The surface this antibody Fv covers on Cas2, a bacterial CRISPR-associated endoribonuclease, spans helices, strands and loops, and mixes exposed hydrophobic side chains with charged ones. All structures and binding outcomes described here are computed rather than measured, so they may be mistaken.

Target sequence: MFYLVCFDIVDDSSRQKVAKALKGYGTRVQKSVFECPELTEKQFLKLKEKMEGLIDSGEDSVRYYRLCGQCLPQCELSGFGERPQKRNYKVL

Starting design: VH: EVQLVQSGAEVKKPGASVKVSCKASGYNFLLGLAHWVRQAPGQGLEWIGYILPIFGTITYRRKFQGRVTMTADTSTSTVYMELSSLRSEDTAVYYCARRGEGGEPPGFVYWGQGTLVTVSS VL: DVQVTQSPSSLSASVGDRVTITCRSSQSVKDVLGDDRLSWYLHKPGKAPQLLIYEASNRASGVPDRFSGSGSGTDFTLTISSLQPEDFATYYCQQSLNMQWTFGQGTKVEIK

The two are predicted to dock like this:
Amino acid sequence: MFYLVCFDIVDDSSRQKVAKALKGYGTRVQKSVFECPELTEKQFLKLKEKMEGLIDSGEDSVRYYRLCGQCLPQCELSGFGERPQKRNYKVL
Amino acid sequence: EVQLVQSGAEVKKPGASVKVSCKASGYNFLLGLAHWVRQAPGQGLEWIGYILPIFGTITYRRKFQGRVTMTADTSTSTVYMELSSLRSEDTAVYYCARRGEGGEPPGFVYWGQGTLVTVSS
Amino acid sequence: DVQVTQSPSSLSASVGDRVTITCRSSQSVKDVLGDDRLSWYLHKPGKAPQLLIYEASNRASGVPDRFSGSGSGTDFTLTISSLQPEDFATYYCQQSLNMQWTFGQGTKVEIK
């Protein structure tokens, strides 16, 4: 299962522990965003339980976006990590 | 059925580059990590790195950083590994590999047939 | 960088023998979710490697039950309960902690 995991965590120690757990299952692609491309259902449930134990539910959040194979080809990237394209210059 | 079909054997001179391809079929190419592993003659297996094809997200083993480039062509379901500044020690069979589908356990279940790269000195 | 070391480097055994191969990691390969990130592979000349064991002790699909894995943390064992002629191969352990993969140096099993 492909999950995009996004977090907003106030406490620095808790935020570091969340990031450490996510590094075992995905790649950090932005400051608070991990791409977890190959989670099993068991791993996802364990990861979710781990996150819930690490955060303060009153001020912190973790969002788990499951991306389907039909939607993924429509995702786009701008800026860092974008491959340079030879620009076809059009004078209109 | 998942298949990983690699490009043919190559012979290169020291200092050259080689680009090996791996075409995938029968699995969701965009969702899985594509790994590269090599085995030099008389040596063990050595992991090189992976690419996530949908975004081109890469991780290389530190030993290969600066010499390896992995790319993907999503329109042809093909990943590439390019190794530059070749040395005789880079003579090896190069494999592409991936884990099982979706919720399957971790581990490299699917492997390409291997590509022999020979660096003649 | 997590290193894994196998013992022995090679062995000879007869059909029907019990064979054990050990794998030791330079640090614990247990992840923050409590799973041991250790796998075992079989590799025969001219063929691609085959996954035998994942997460230290789970047999991959289609793998005969004479193969079993055990251990946790830093010390792991692959056991072949009754060696068969087709089990002549080189065996590798592999760790996968923190999205990094490292193979052991291999153990060559020769059947005599």
């Amino acid at each position: 299962m492909f999950y995009l995991v996004c977090f907003d965590i106030v406490d620095d120690s808790s935020r570091q522990k969340v990031a450490k757990a996510l590094k075992g299952y995905g790649t950090r692609v932005q400051k608070s965003v991990f791409e977890c491309p190959e989670l099993t259902e068991k791993q996802f449930l364990k990861l979710k339980e781990k996150m819930e134990g690490l955060i303060d539910s009153g001020e912190d959040s973790v969002r788990y976006y499951r991306l389907c194979g039909q939607c993924l080809p429509q995702c786009e990237l701008s800026g860092f990590g974008e491959r340079p394209q030879k620009r076809n210059y059009k004078v209109l | 059925e998942v298949q990983l079909v690699q490009s043919g054997a190559e012979v290169k001179k020291p200092g050259a580059s080689v680009k090996v391809s791996c075409k995938a079929s029968g699995y969701n190419f965009l969702l899985g990590l594509a790994h590269w592993v090599r085995q030099a003659p008389g040596q063990g297996l050595e992991w090189i790195g992976y690419i996530l094809p949908i975004f081109g997200t890469i991780t290389y083993r530190r030993k290969f950083q600066g010499r390896v480039t992995m790319t993907a062509d999503t329109s042809t379901s093909t990943v590439y590994m390019e190794l530059s500044s070749l040395r005789s020690e880079d003579t090896a069979v190069y494999y592409c590999a991936r884990r099982g589908e979706g919720g399957e356990p971790p581990g490299f279940v699917y492997w390409g047939q291997g590509t022999l790269v020979t660096v003649s000195s | 960088d997590v290193q894994v070391t196998q013992s022995p480097s090679s062995l000879s055994a007869s059909v029907g023998d019990r064979v054990t191969i050990t794998c030791r990691s330079s640090q614990s390969v247990k992840d923050v979710l409590g799973d041991d990130r250790l796998s075992w592979y079989l590799h025969k000349p001219g063929k691609a490697p085959q996954l035998l064991i994942y997460e230290a002790s789970n047999r991959a699909s289609g793998v005969p039950d004479r193969f079993s894995g055990s251990g946790s943390g830093t010390d792991f064992t692959l056991t072949i309960s009754s060696l068969q002629p087709e089990d002549f191969a080189t065996y590798y352990c592999q760790q996968s902690l923190n999205m990094q993969w490292t193979f052991g140096q291999g153990t060559k099993v020769e059947i005599k």

Numbering runs sequentially along each chain. Binder residues are marked heavy or light, and all others belong to Cas2. Initially, the heavy chain lies over Phe2, Pro37, Glu38 and Leu72, while the light chain covers Tyr25 and Lys46. Each round mutates the working design, the best one so far.

Round 1 changes heavy isoleucine 54 to methionine, heavy glycine 102 to isoleucine, light aspartate 31 to valine and light methionine 99 to threonine. Predicted binding is greatly reduced, and the starting design stays. Valine cannot make light Asp31's side-chain hydrogen bond to Tyr25, but the variant cannot be placed reliably on Cas2, so the cause remains open.

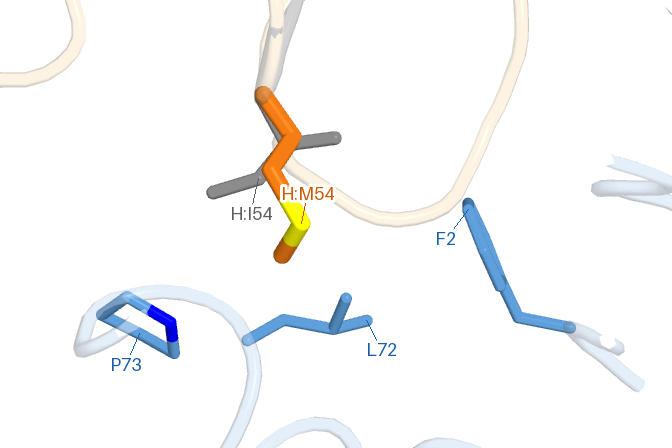
Heavy isoleucine 54 (gray) to methionine (orange), overlaid on the earlier pose beside target Phe2, Leu72 and Pro73 (blue). Only one of the repeated predictions is pictured each time, with dashes for its possible hydrogen bonds; some don't hold up in repeat predictions, and the text doesn't count them.

Round 2 changes heavy isoleucine 54 to leucine. Predicted binding is improved, making this the working design. Isoleucine rests against Leu72 alone, whereas leucine also reaches Phe2. The two are isomers, so shape probably matters: leucine branches farther from the backbone. The pose also shifts. Heavy Asn28 gains a hydrogen bond to the Gly69 backbone and heavy Leu30 meets Leu72, while heavy Phe55 leaves Phe2 and Glu35.

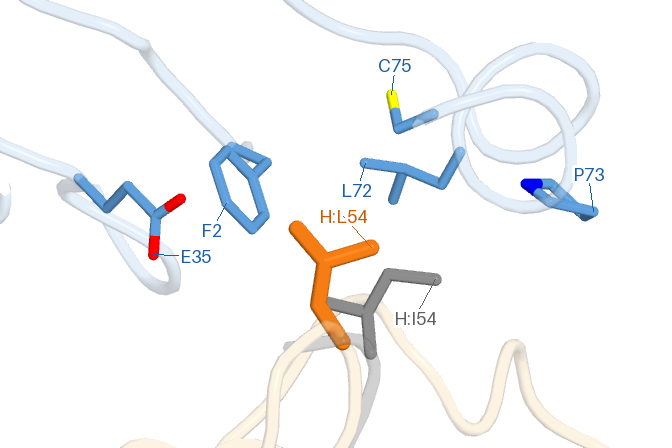
Heavy isoleucine 54 to leucine, with target Phe2, Glu35 and Leu72.

Round 3 changes heavy glycine 56 to aspartate and heavy proline 106 to threonine. The modelled interaction gets stronger, and both mutations are kept. Where glycine only grazes Arg83, heavy Asp56 forms a salt bridge with it. Heavy Thr106 sits more loosely against Thr40 than proline does, but heavy Arg99 gains a salt bridge to Glu38, and heavy Gly102 a backbone hydrogen bond to Met1. The added charge, a resettled heavy CDR3 loop, or both could be responsible.

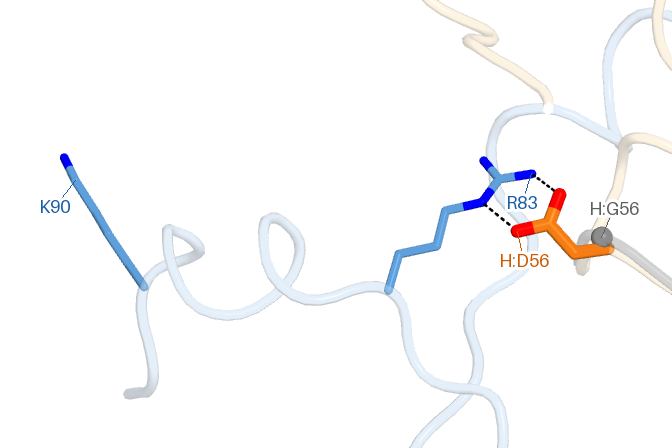
Heavy glycine 56 to aspartate, with target Arg83 and Lys90.

Round 4 changes heavy threonine 106 to asparagine and light leucine 33 to aspartate. The predicted effect is strongly negative, and neither is kept. Light Leu33 nestles among Tyr25, Lys46, Leu47 and Lys50; aspartate hydrogen-bonds to Tyr25 but loses Leu47 and Lys50. Lysines have long hydrocarbon stems, which may be why this positively charged patch accommodates leucine. Heavy Arg99 and heavy Gly102 also lose their hydrogen bonds to the target backbone.

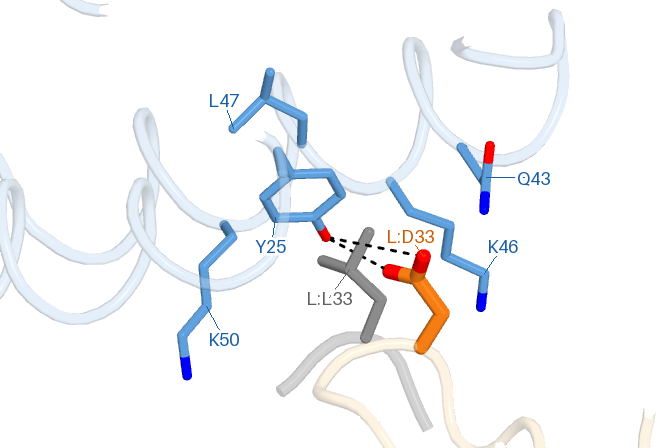
Light leucine 33 to aspartate, with target Tyr25, Lys46, Leu47 and Lys50.

Round 5 changes heavy leucine 52 to histidine and heavy leucine 54 to glutamate. The variant badly underperforms in silico and is dropped. Both leucines lie against Phe2, with heavy Leu52 also covering Pro37. No dependable pose emerges, but polar replacements plausibly suit this oily patch poorly.

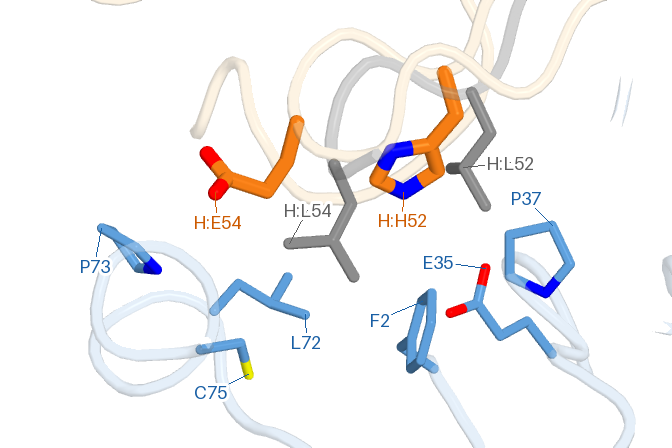
Heavy leucine 54 to glutamate and heavy leucine 52 to histidine, with target Phe2, Pro37 and Leu72.

Round 6 changes heavy leucine 33 to isoleucine, heavy leucine 52 to arginine, heavy phenylalanine 55 to leucine and light arginine 37 to asparagine. Predicted binding is sharply reduced, so the working design stands. In that design, heavy Leu33 holds Pro37 and Glu38, heavy Leu52 covers Phe2 and Pro37, and heavy Phe55 lies along Cys75, Glu76 and Leu77. All these contacts are at risk, but the variant's placement is too uncertain to show which fail.

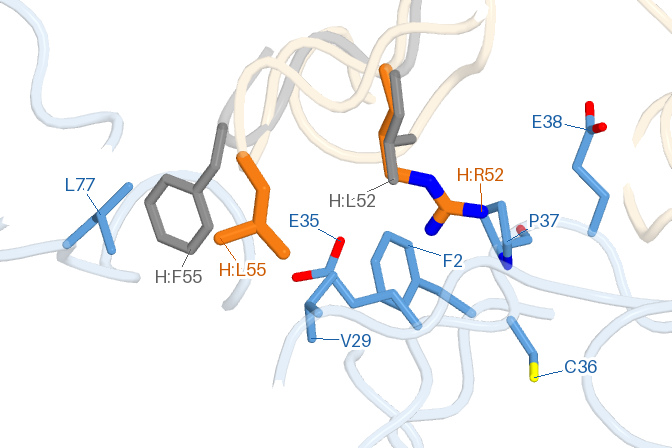
Heavy phenylalanine 55 to leucine and heavy leucine 52 to arginine, overlaid on the earlier pose with target Phe2, Pro37 and Leu77.

Round 7 changes heavy leucine 31 to methionine, light valine 29 to isoleucine, light asparagine 58 to aspartate and light glutamine 100 to isoleucine. The variant outperforms the working design in silico and replaces it. Heavy Met31 retains Phe2 and Leu72 but gives up Gly69. None of the three light positions touches Cas2 consistently, before or after, although light Met99 picks up Gly26. These small contact changes do not clearly explain the gain.

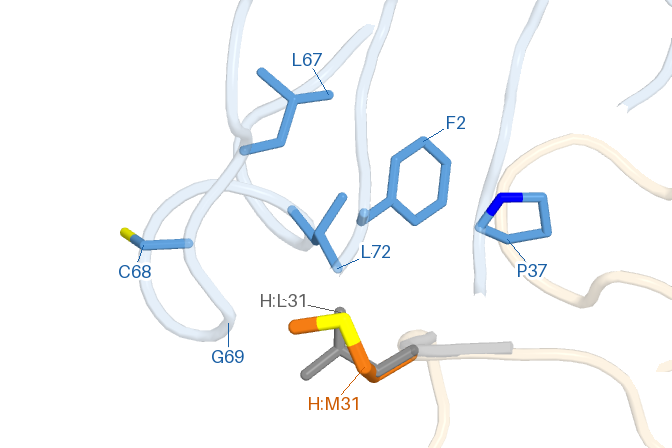
Heavy leucine 31 to methionine, with target Phe2, Gly69 and Leu72.

Round 8 changes heavy aspartate 56 to glycine and heavy glycine 102 to tyrosine. The modelled interaction gets weaker, and the pair is set aside. Heavy Asp56's salt bridge, by now with Arg87, disappears. Tyrosine contacts Met1 and hydrogen-bonds to Glu41, but the backbone bond to Met1 goes, as does heavy Arg99's salt bridge to Glu38. The new contacts apparently do not repay these losses.

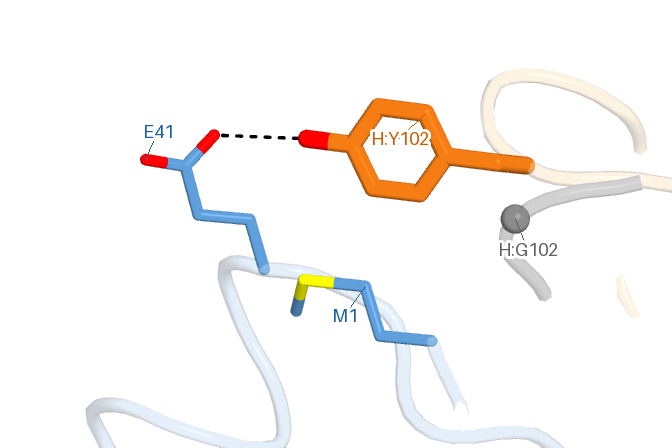
Heavy glycine 102 to tyrosine, with target Met1 and Glu41.

Round 9 changes heavy leucine 52 to histidine, heavy phenylalanine 55 to lysine, heavy threonine 57 to aspartate and light valine 32 to isoleucine. The predicted effect is large and negative, so none carries forward. Heavy Asp57 and light Ile32 retain their respective partners, Thr27 and Ala21. Lysine trades the aromatic ring's packing for a salt bridge to Glu35, while histidine only brushes Phe2 and Pro37. The pose shifts, and heavy Met31 and heavy Leu54 lose Phe2 too. One charge pair seems a poor substitute for so much hydrophobic contact.

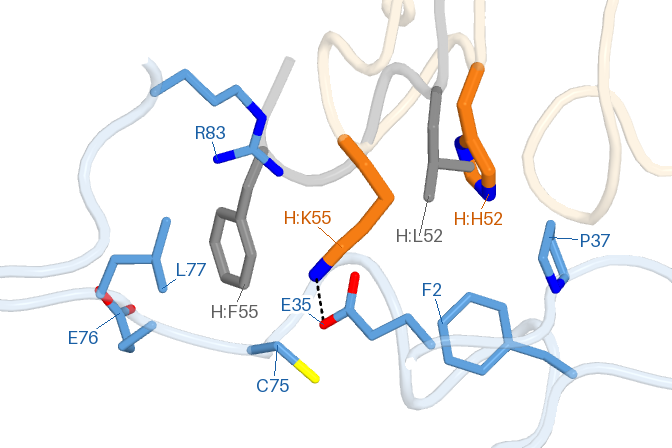
Heavy phenylalanine 55 to lysine and heavy leucine 52 to histidine, with target Phe2, Glu35, Pro37 and Leu77.

Round 10 changes heavy methionine 31 to leucine, heavy arginine 99 to histidine, heavy threonine 106 to leucine and light leucine 33 to tryptophan. Predicted binding is much reduced, and the variant is discarded. Histidine, shorter and mostly neutral, is unlikely to reproduce arginine's hold on Glu38, and tryptophan may crowd the space between Tyr25 and Leu47. Without a trustworthy pose, both ideas remain conjecture.

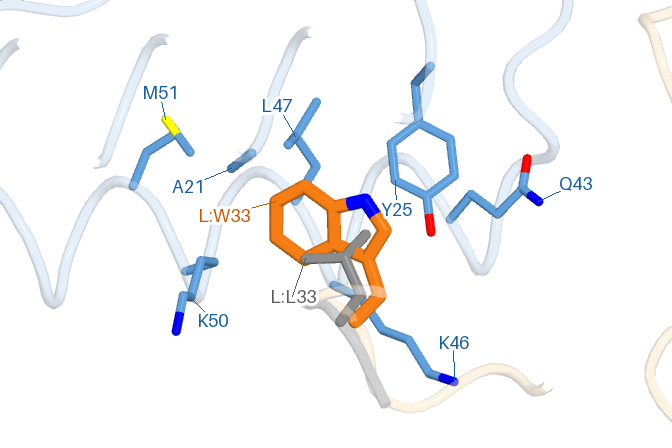
Light leucine 33 to tryptophan, overlaid on the earlier pose with target Tyr25, Lys46, Leu47 and Lys50.

Round 11 changes heavy leucine 30 to isoleucine and light methionine 99 to valine. The modelled interaction gets far weaker, leaving the working design in place. Heavy Ile30 still meets Leu72 and Pro73, though neighbouring heavy Met31 loses Phe2. Valine, perhaps too short, loses methionine's contacts with Gly24, Tyr25 and Gly26. Either mutation could contribute.

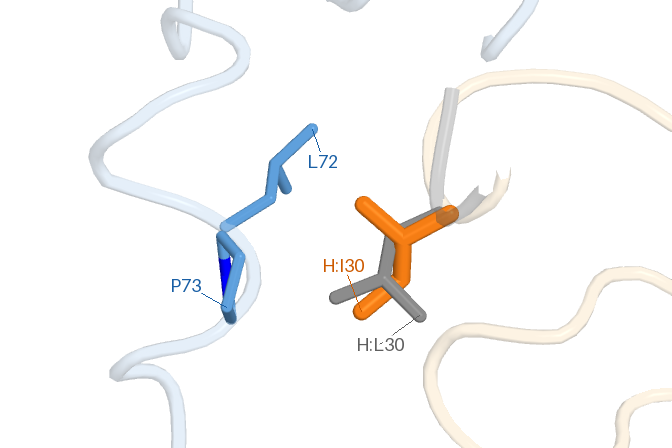
Heavy leucine 30 to isoleucine, with target Leu72 and Pro73.

Round 12 changes heavy glycine 103 to tyrosine. It underperforms in silico, so glycine stays. Glycine only skims Met1, Glu38 and Thr40, and tyrosine finds no lasting partner. Nearby, heavy Arg99's salt bridge and heavy Gly102's backbone bond both vanish. Glycine probably allows a loop shape that positions its neighbours, so a residue can matter with little contact of its own.

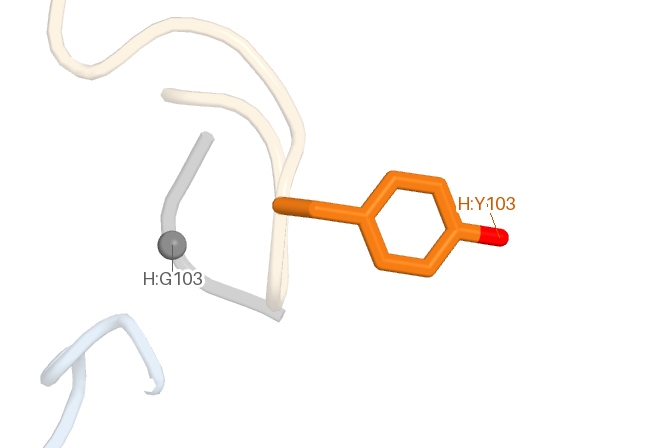
Heavy glycine 103 to tyrosine, with the earlier binder overlaid on the new pose and no target residue near enough to draw.

Round 13 changes heavy methionine 31 to leucine, heavy leucine 54 to isoleucine, heavy aspartate 56 to glycine and heavy glycine 102 to tyrosine. The predicted effect is heavily negative, and all four are dropped. Heavy positions 31 and 54 both lose Phe2, and the bonds to Arg87 and Met1 disappear. Heavy Phe55 returns from Glu76 and Leu77 to Phe2, Glu35 and Leu72, seemingly without compensating.

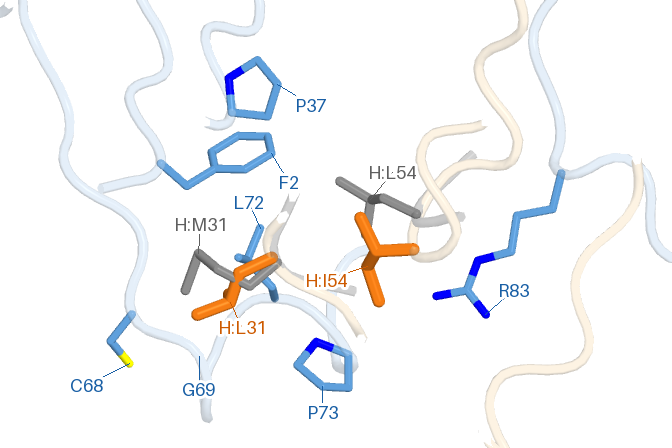
Heavy methionine 31 to leucine and heavy leucine 54 to isoleucine, with target Phe2, Gly69, Leu72 and Pro73.

Round 14 changes heavy methionine 31 to isoleucine, heavy leucine 54 to valine, heavy aspartate 56 to glycine and heavy glycine 103 to serine. Predicted binding is greatly reduced, and nothing is kept. Heavy Ile31 and heavy Val54 reach Leu72 but miss Phe2, onto which heavy Phe55 again moves. The Arg87 salt bridge is gone, and serine adds no stable contact. Valine, like isoleucine, branches near the backbone, which may limit its reach at heavy position 54.

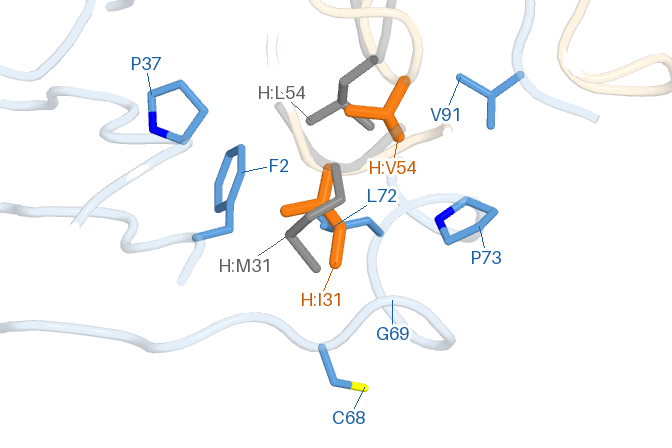
Heavy methionine 31 to isoleucine and heavy leucine 54 to valine, with target Phe2 and Leu72.

Round 15 changes heavy methionine 31 to isoleucine and heavy glycine 32 to isoleucine. The modelled interaction gets much weaker, and the working design holds. This time heavy Ile31 keeps both Phe2 and Leu72, while heavy Ile32, like glycine, hardly meets the target. However, heavy Leu52 loses Phe2 and heavy Gly102 its bond to Met1, suggesting that added bulk disturbs adjacent loops.

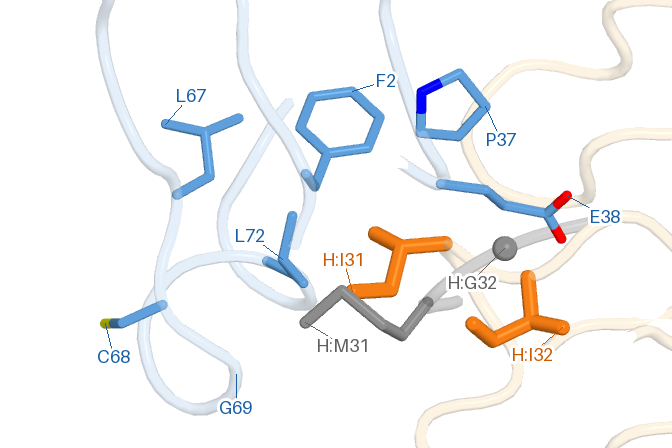
Heavy methionine 31 to isoleucine and heavy glycine 32 to isoleucine, with target Phe2, Pro37, Glu38 and Leu72.

The best design overall comes from round 7 and far outperforms the start in silico. It carries Met31, Leu54, Asp56 and Thr106 on the heavy chain, and Ile29, Asp58 and Ile100 on the light chain.

Final design: VH: EVQLVQSGAEVKKPGASVKVSCKASGYNFLMGLAHWVRQAPGQGLEWIGYILPLFDTITYRRKFQGRVTMTADTSTSTVYMELSSLRSEDTAVYYCARRGEGGEPTGFVYWGQGTLVTVSS VL: DVQVTQSPSSLSASVGDRVTITCRSSQSIKDVLGDDRLSWYLHKPGKAPQLLIYEASDRASGVPDRFSGSGSGTDFTLTISSLQPEDFATYYCQQSLNMIWTFGQGTKVEIK

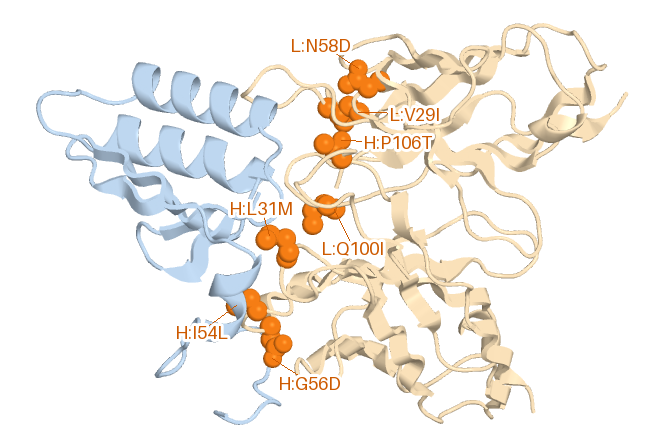
The final complex, with Cas2 in pale blue, the binder in pale orange and side chains that differ from the start as orange spheres.

On this target, the predictions favor hydrophobic cover over Phe2, Pro37 and Leu72, supplied by heavy Leu30, Met31, Leu33, Leu52 and Leu54, with heavy Phe55 alongside on Leu77. Leucine at heavy position 54 is the only gain traced to a single mutation. Around Tyr25, they favor the nonpolar reach of light Leu33 and light Met99. Charges appear useful where they find partners without displacing that packing: heavy Arg99 at Glu38, heavy Asp56 near Arg83 or Arg87, and light Asp35 at Lys46.

The predictions also favor keeping glycine at heavy position 103 and, less certainly, at heavy positions 32 and 102. They argue against polar residues on the hydrophobic patches, isoleucine or valine at heavy position 54, and charge or great bulk at light position 33, though most of these warnings rest on mutations made in combination.